The binder covered a largely hydrophobic surface on a RelE/ParE family toxin from a type II toxin-antitoxin system, formed by the target's C-terminal helix and neighboring helices, strands and loops. All structures and binding effects described here were predicted by computation, and none was measured.

Target sequence: MSTNIVYTEAFENMTDDQINYLSLWSEEDVVVERIENLVEKFESNITDNPEMYPPCHELTTLGVYNIRQFSFGGFKLLYEYHEHIDTAAALALVRDRQDLQSMLVDYCLIHK

Starting minibinder, 71 residues: NPIPRRLKERFFELAERASPEDARRFRRRFNTLLREYEASGDLEAFKRAFGVLIMELMKAVSAHSLEQAAQ

Predicted starting complex, target first:
């Protein structure tokens, strides 16, 4: 009935990156609240319908399939649904205006 | 212009978190991509392909982690 949700280390690291970046321009607690609201909405919606959000068009065009995109509050949450274990894995958190490919290269260079 | 040595090291470190079979495949795919860049000199093509490779590796690492948790 209820889909399991897991947050990968990459998602957590990107979340920290977003908080650190946006806190240069806004109060940190406001940034954290935006991301918490995104996560709450994601969890509330995905538990009953894990495939409700569309495939990420940008990644699909590049030949990466089965990554879905939830857009909320100026962010995109990228996740993959694993049907055989009824689990959604959150893989990345990207700002709407970030270039995805550049962000992924930078993530690899910055994080362990 | 040159692909940083650190990029290869970091990618290989991430690949270690996948299954042993996937880690070998992703290391080979990275080396193939690097050789294609060395032949073409086309940095933008490398960046596009590397972005795909990173996303696929992240999927493989996530899947391996979920598989281990199920045991």
């Amino acid at each position: 009935m209820s889909t399991n949700i897991v947050y990968t280390e990459a998602f957590e690291n990107m979340t920290d990156d977003q908080i650190n970046y946006l806190s240069l321009w806004s109060e940190e607690d406001v940034v954290v609240e935006r991301i918490e609201n995104l996560v709450e909405k994601f969890e509330s919606n995905i538990t009953d319908n894990p495939e409700m959000y569309p495939p990420c068009h940008e990644l699909t065009t590049l030949g990466v399939y089965n990554i879905r995109q939830f857009s909320f509050g100026g962010f995109k949450l990228l996740y993959e649904y694993h049907e055989h274990i009824d689990t959604a894995a959150a893989l990345a958190l990207v700002r709407d205006r970030q270039d995805l490919q550049s962000m992924l290269v930078d993530y690899c260079l910055i994080h362990k | 212009n040159p692909i940083p040595r650190r990029l290869k090291e970091r990618f290989f470190e991430l690949a270690e978190r996948a299954s042993p079979e996937d880690a070998r495949r992703f290391r080979r795919r990275f080396n193939t991509l690097l050789r294609e860049y060395e032949a073409s000199g086309d940095l933008e093509a490398f960046k596009r392909a590397f972005g795909v490779l990173i996303m696929e590796l992240m999927k493989a690492v996530s899947a391996h982690s979920l598989e281990q948790a199920a045991q």

Each candidate was compared with the reference, meaning the best design up to that point. Mutations always refer to the binder.

The first candidate carried M58L in helix 3, where methionine lay against target M14 and L91. Predicted binding improved, making this the reference. The leucine touched target A10 instead, while binder F11 reached target C108 and binder R17 hydrogen-bonded to the backbone of target K112. The shorter, branched side chain may have let helix 1 settle closer.

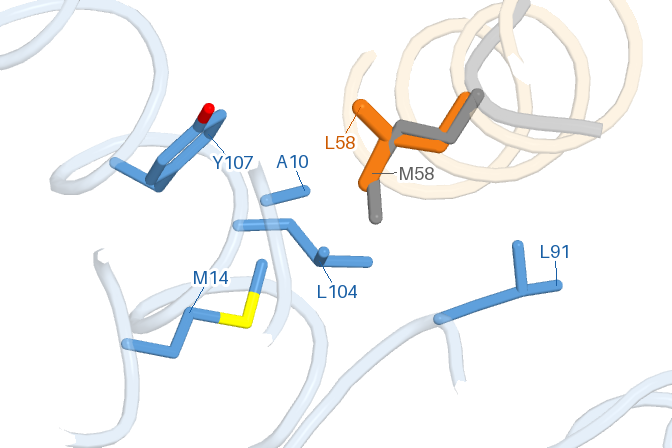
M58L, with the old side chain in gray, the new one in orange, and target residues including A10, M14 and L91 in blue. The close-ups each come from a single predicted structure, whose polar contacts are dashed; the text goes by what most predictions agree on, which may be fewer bonds.

I54Y, also in helix 3, replaced an isoleucine resting on L104 and V105 of the target's C-terminal helix. It ranked lower. Tyrosine reached target L104, Y107 and C108, but the new contacts of binder F11 and R17 disappeared, suggesting that the bulky ring displaced helix 1.

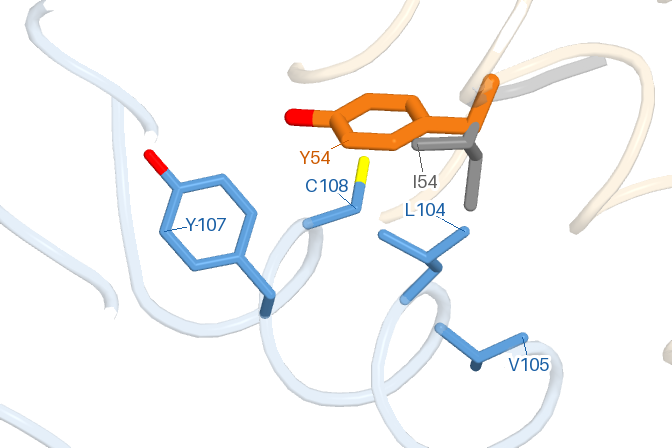
I54Y beside target L104, V105, Y107 and C108.

One turn away, F50Y added a hydroxyl to a ring touching target V105. Predicted binding was greatly reduced. The tyrosine touched target V105 and C108, yet the same helix 1 contacts were lost. Burying a hydroxyl without a partner is costly, which may explain the drop.

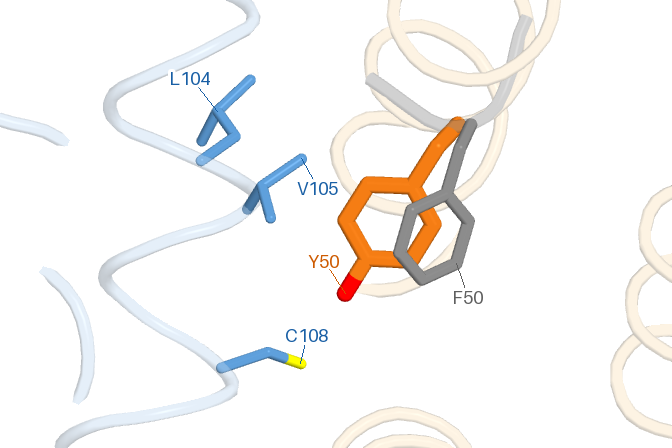
F50Y with target L104, V105 and C108.

I54V trimmed a methyl group from the isoleucine on target L104 and V105. Predicted binding was essentially unchanged, and the reference stayed. Valine kept only L104, so the V105 contact was apparently dispensable.

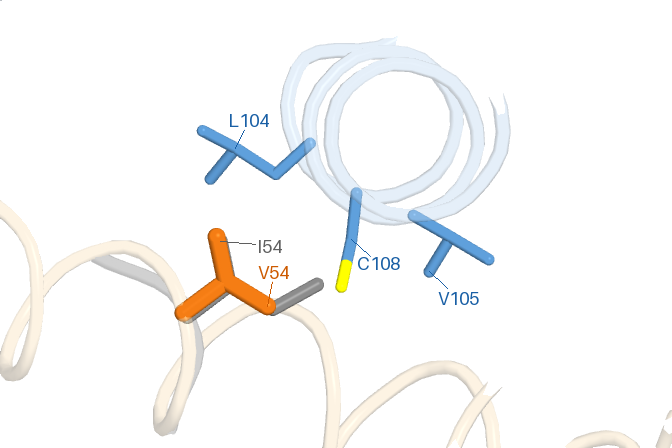
I54V near target L104, V105 and C108.

Another candidate combined R48V with I54K. Binder R48 had leaned on target Q101 and hydrogen-bonded to it through its own backbone, while I54 covered target L104 and V105. The pair ranked far lower, and no reliable bound arrangement emerged. A charge facing that hydrophobic patch was a plausible cause, although neither mutation was tested alone.

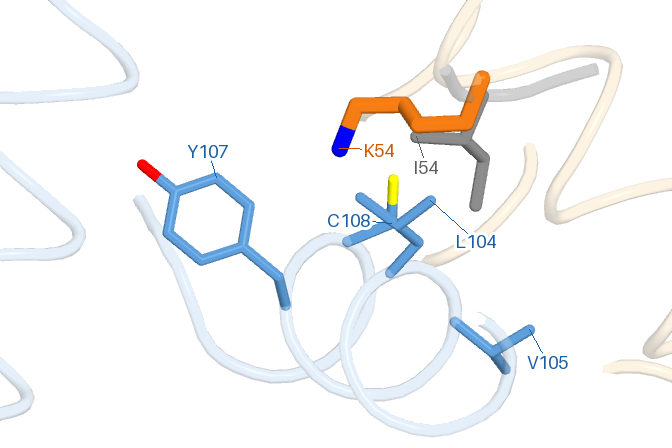
I54K with target L104, V105, Y107 and C108.

R6L and R48K came together, replacing a helix 1 arginine that hydrogen-bonded to the backbone of target L109 and the arginine at target Q101. This candidate ranked higher and became the reference. Leucine now rested against target L109, and lysine touched target L62 and Q101. Nonpolar packing may have been worth more than the lost hydrogen bond, but this comparison could not separate the mutations.

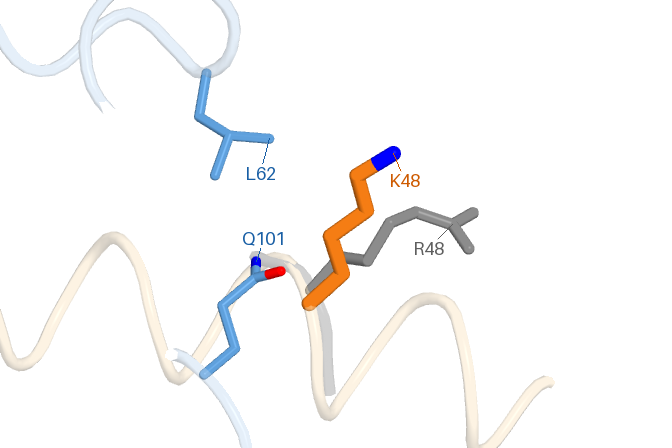
R48K alongside target L62 and Q101.

Farther along helix 3, S62T enlarged a serine that only grazed target T8, H82, A89 and L91. The ranking hardly moved, so serine stayed. Threonine made fuller contact with target T8 and L91, perhaps offset by losses elsewhere, such as that between binder L66 and target T87.

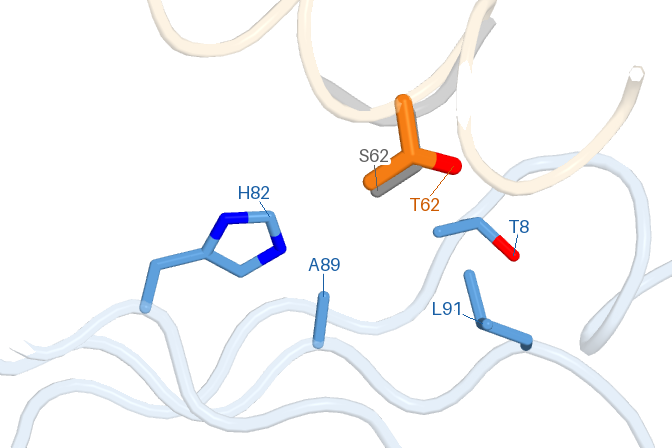
S62T among target T8, H82, A89 and L91.

F50D exchanged the phenylalanine on target V105 for aspartate. The result was a large reduction in predicted binding. Aspartate scarcely reached V105, and binder L6 lost target L109. As with tyrosine, a polar group seemed poorly suited to these nonpolar surroundings.

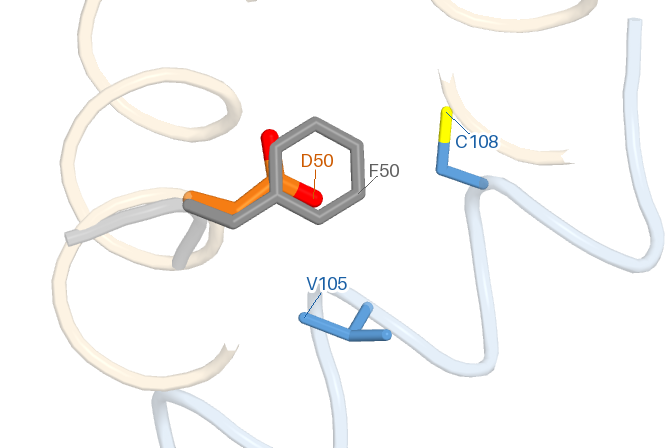
F50D near target V105 and C108.

F50V replaced the same ring on target V105 with a small, branched side chain. Predicted binding improved, and the mutation was carried forward. Valine itself only brushed V105, but binder L7 gained contacts with target V105 and C108. Removing the ring probably made room for L7. Aspartate had allowed those contacts too, so staying nonpolar appeared to matter as well.

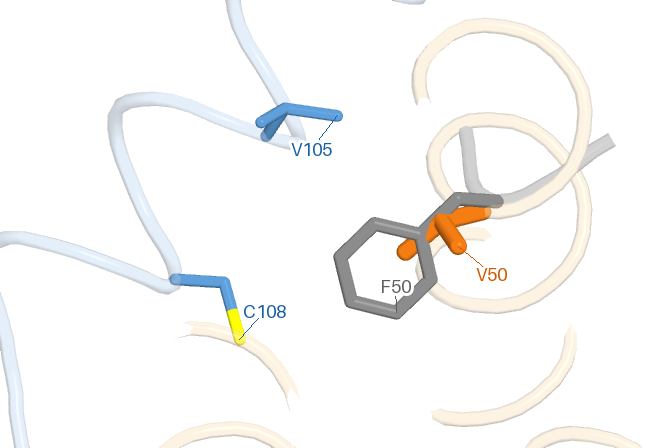
F50V near target V105 and C108.

I54V was then tried on this reference, where isoleucine touched target L104, V105 and C108. It ranked about level and was not kept. Valine held L104 and C108 while binder V50 picked up target V105, possibly compensating for the missing methyl.

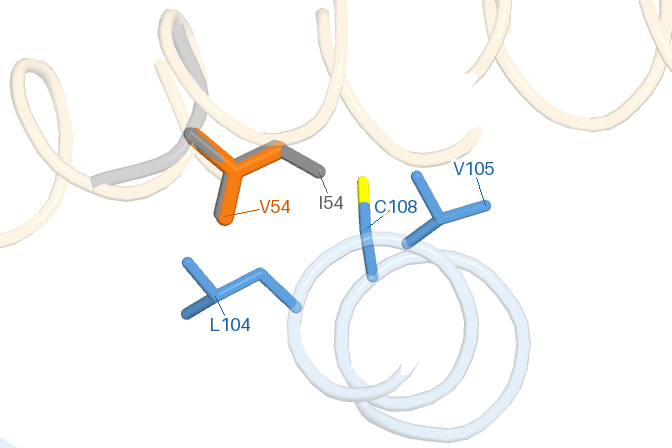
I54V facing target L104, V105 and C108.

V50I and A63L enlarged residues that lay just within reach of target V105 and H82, respectively. Predicted binding was about the same, and neither was retained. Both new side chains remained only marginally in contact, so the added bulk seemed to buy little.

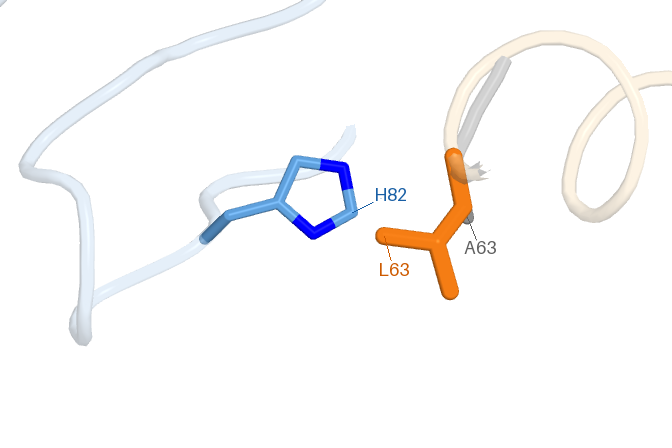
A63L beside target H82.

In helix 1, L7E replaced the leucine nestled against target V105, C108 and L109. This candidate ranked much lower. Glutamate touched target H111 and formed a backbone-to-backbone hydrogen bond with L109, while binder R10 moved its hydrogen bond from target L109 to Y107. The binder had apparently shifted, plausibly because the hydrophobic patch could not accommodate a charge.

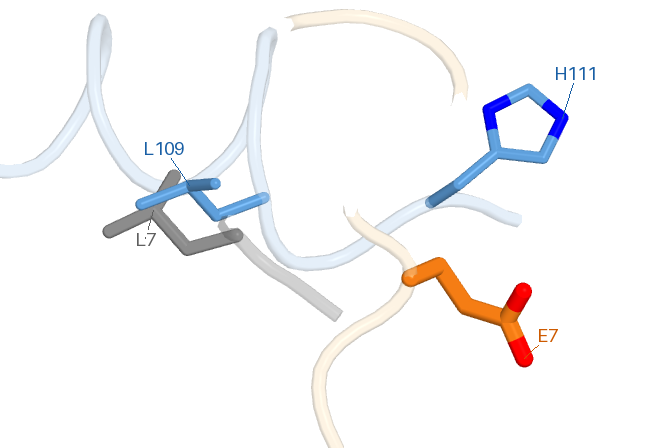
L7E with target L109 and H111, the old binder superimposed on the new pose.

M55L was paired with K59R in helix 3. The methionine had touched target L59, I67, L91 and L104, while the lysine lay on target I67, hydrogen-bonded to the Y65 backbone and formed a salt bridge with E80. Predicted binding held steady, leaving the reference in place. Arginine reproduced the lysine's interactions, as suits another long cation. Leucine kept only target L59, and the contacts did not explain why that loss was tolerated.

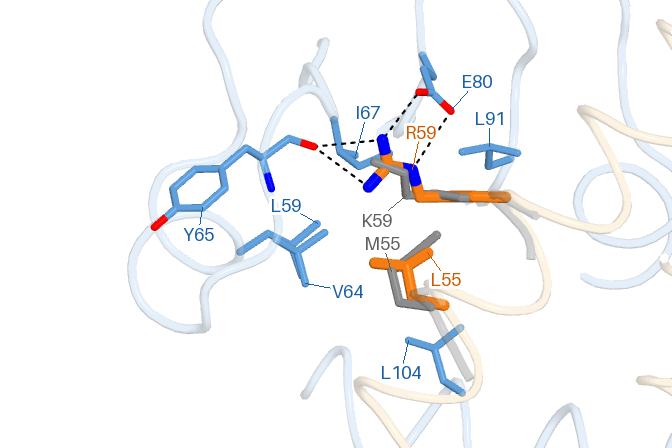
M55L and K59R with target residues including L59, Y65, I67 and E80.

I54Y was revisited with valine at position 50, replacing the isoleucine on target L104, V105 and C108. Predicted binding was reduced. Tyrosine traded V105 for target Y107, and binder R17 again lost its hydrogen bond to target K112, consistent with a ring too large for the site.

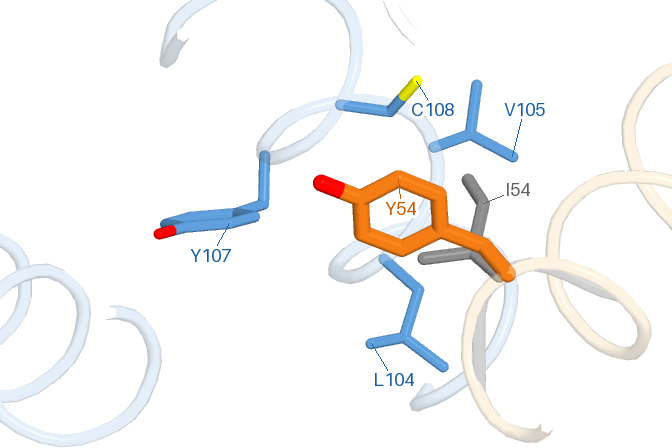
I54Y against target L104, V105, Y107 and C108.

K48R restored arginine where lysine now made only a backbone hydrogen bond to target Q101. The candidate ranked about the same, and lysine stayed. Arginine added a salt bridge to target D99 and further hydrogen bonding and packing with Q101, perhaps too exposed to water to count for much. This hinted that R6L had driven the earlier paired gain, although the background had since changed.

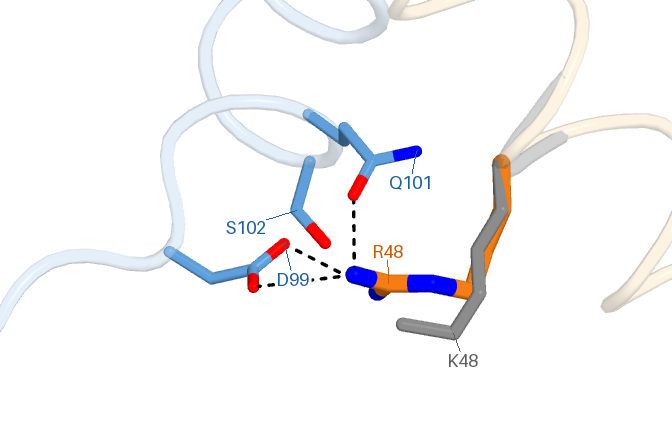
K48R near target D99, Q101 and S102.

S62N altered the serine loosely neighboring target T8, H82, A89 and L91. Predicted binding was effectively unchanged, so it was not adopted. Asparagine touched T8 and L91 and hydrogen-bonded to H82, but binder M55 lost target I67 and binder L66 lost target T87, which may have canceled any benefit.

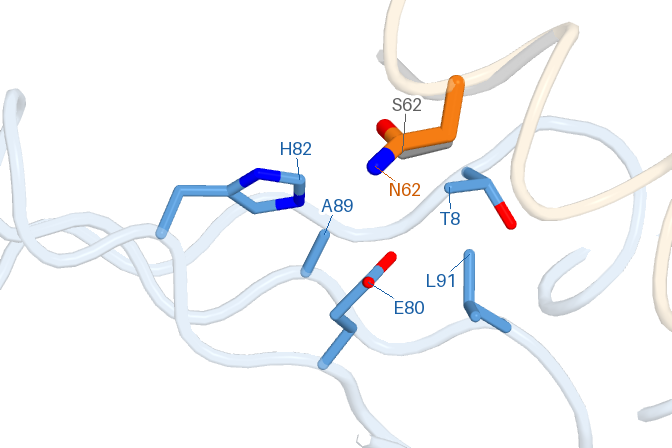
S62N among target T8, E80, H82, A89 and L91.

The best design overall carried R6L, R48K, F50V and M58L, and it ranked far higher than the start, with a confidently predicted interface.

Final sequence: NPIPRLLKERFFELAERASPEDARRFRRRFNTLLREYEASGDLEAFKKAVGVLIMELLKAVSAHSLEQAAQ

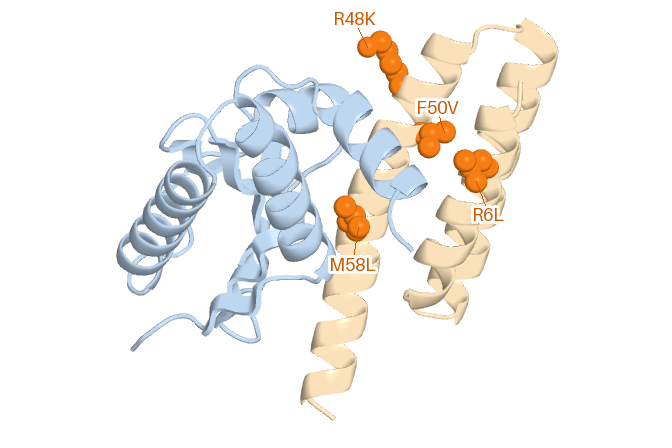
The final complex, with the target in pale blue, the binder in pale orange, and side chains that differ from the start as orange spheres.

For this target, the predictions favored aliphatic side chains around the C-terminal helix, especially target L104, V105, C108 and L109. On the binder, that meant leucine at 7 and probably 6, valine or perhaps isoleucine at 50, and isoleucine or valine at 54. Leucine was preferred to methionine at 58, beside target A10, while binder V52, M55 and L66 extended the nonpolar surface.

Around that core, the models placed lysine or arginine at binder position 59 against target E80. Binder R10 and R17 hydrogen-bonded to the target's C-terminal backbone, and R17 also paired with target E9, though neither arginine was varied. Position 48 accepted lysine or arginine, and extra polar contacts there or at 62 brought no clear gain. The predictions disfavored tyrosine at 50 or 54, acidic residues at 7 or 50, and probably lysine at 54.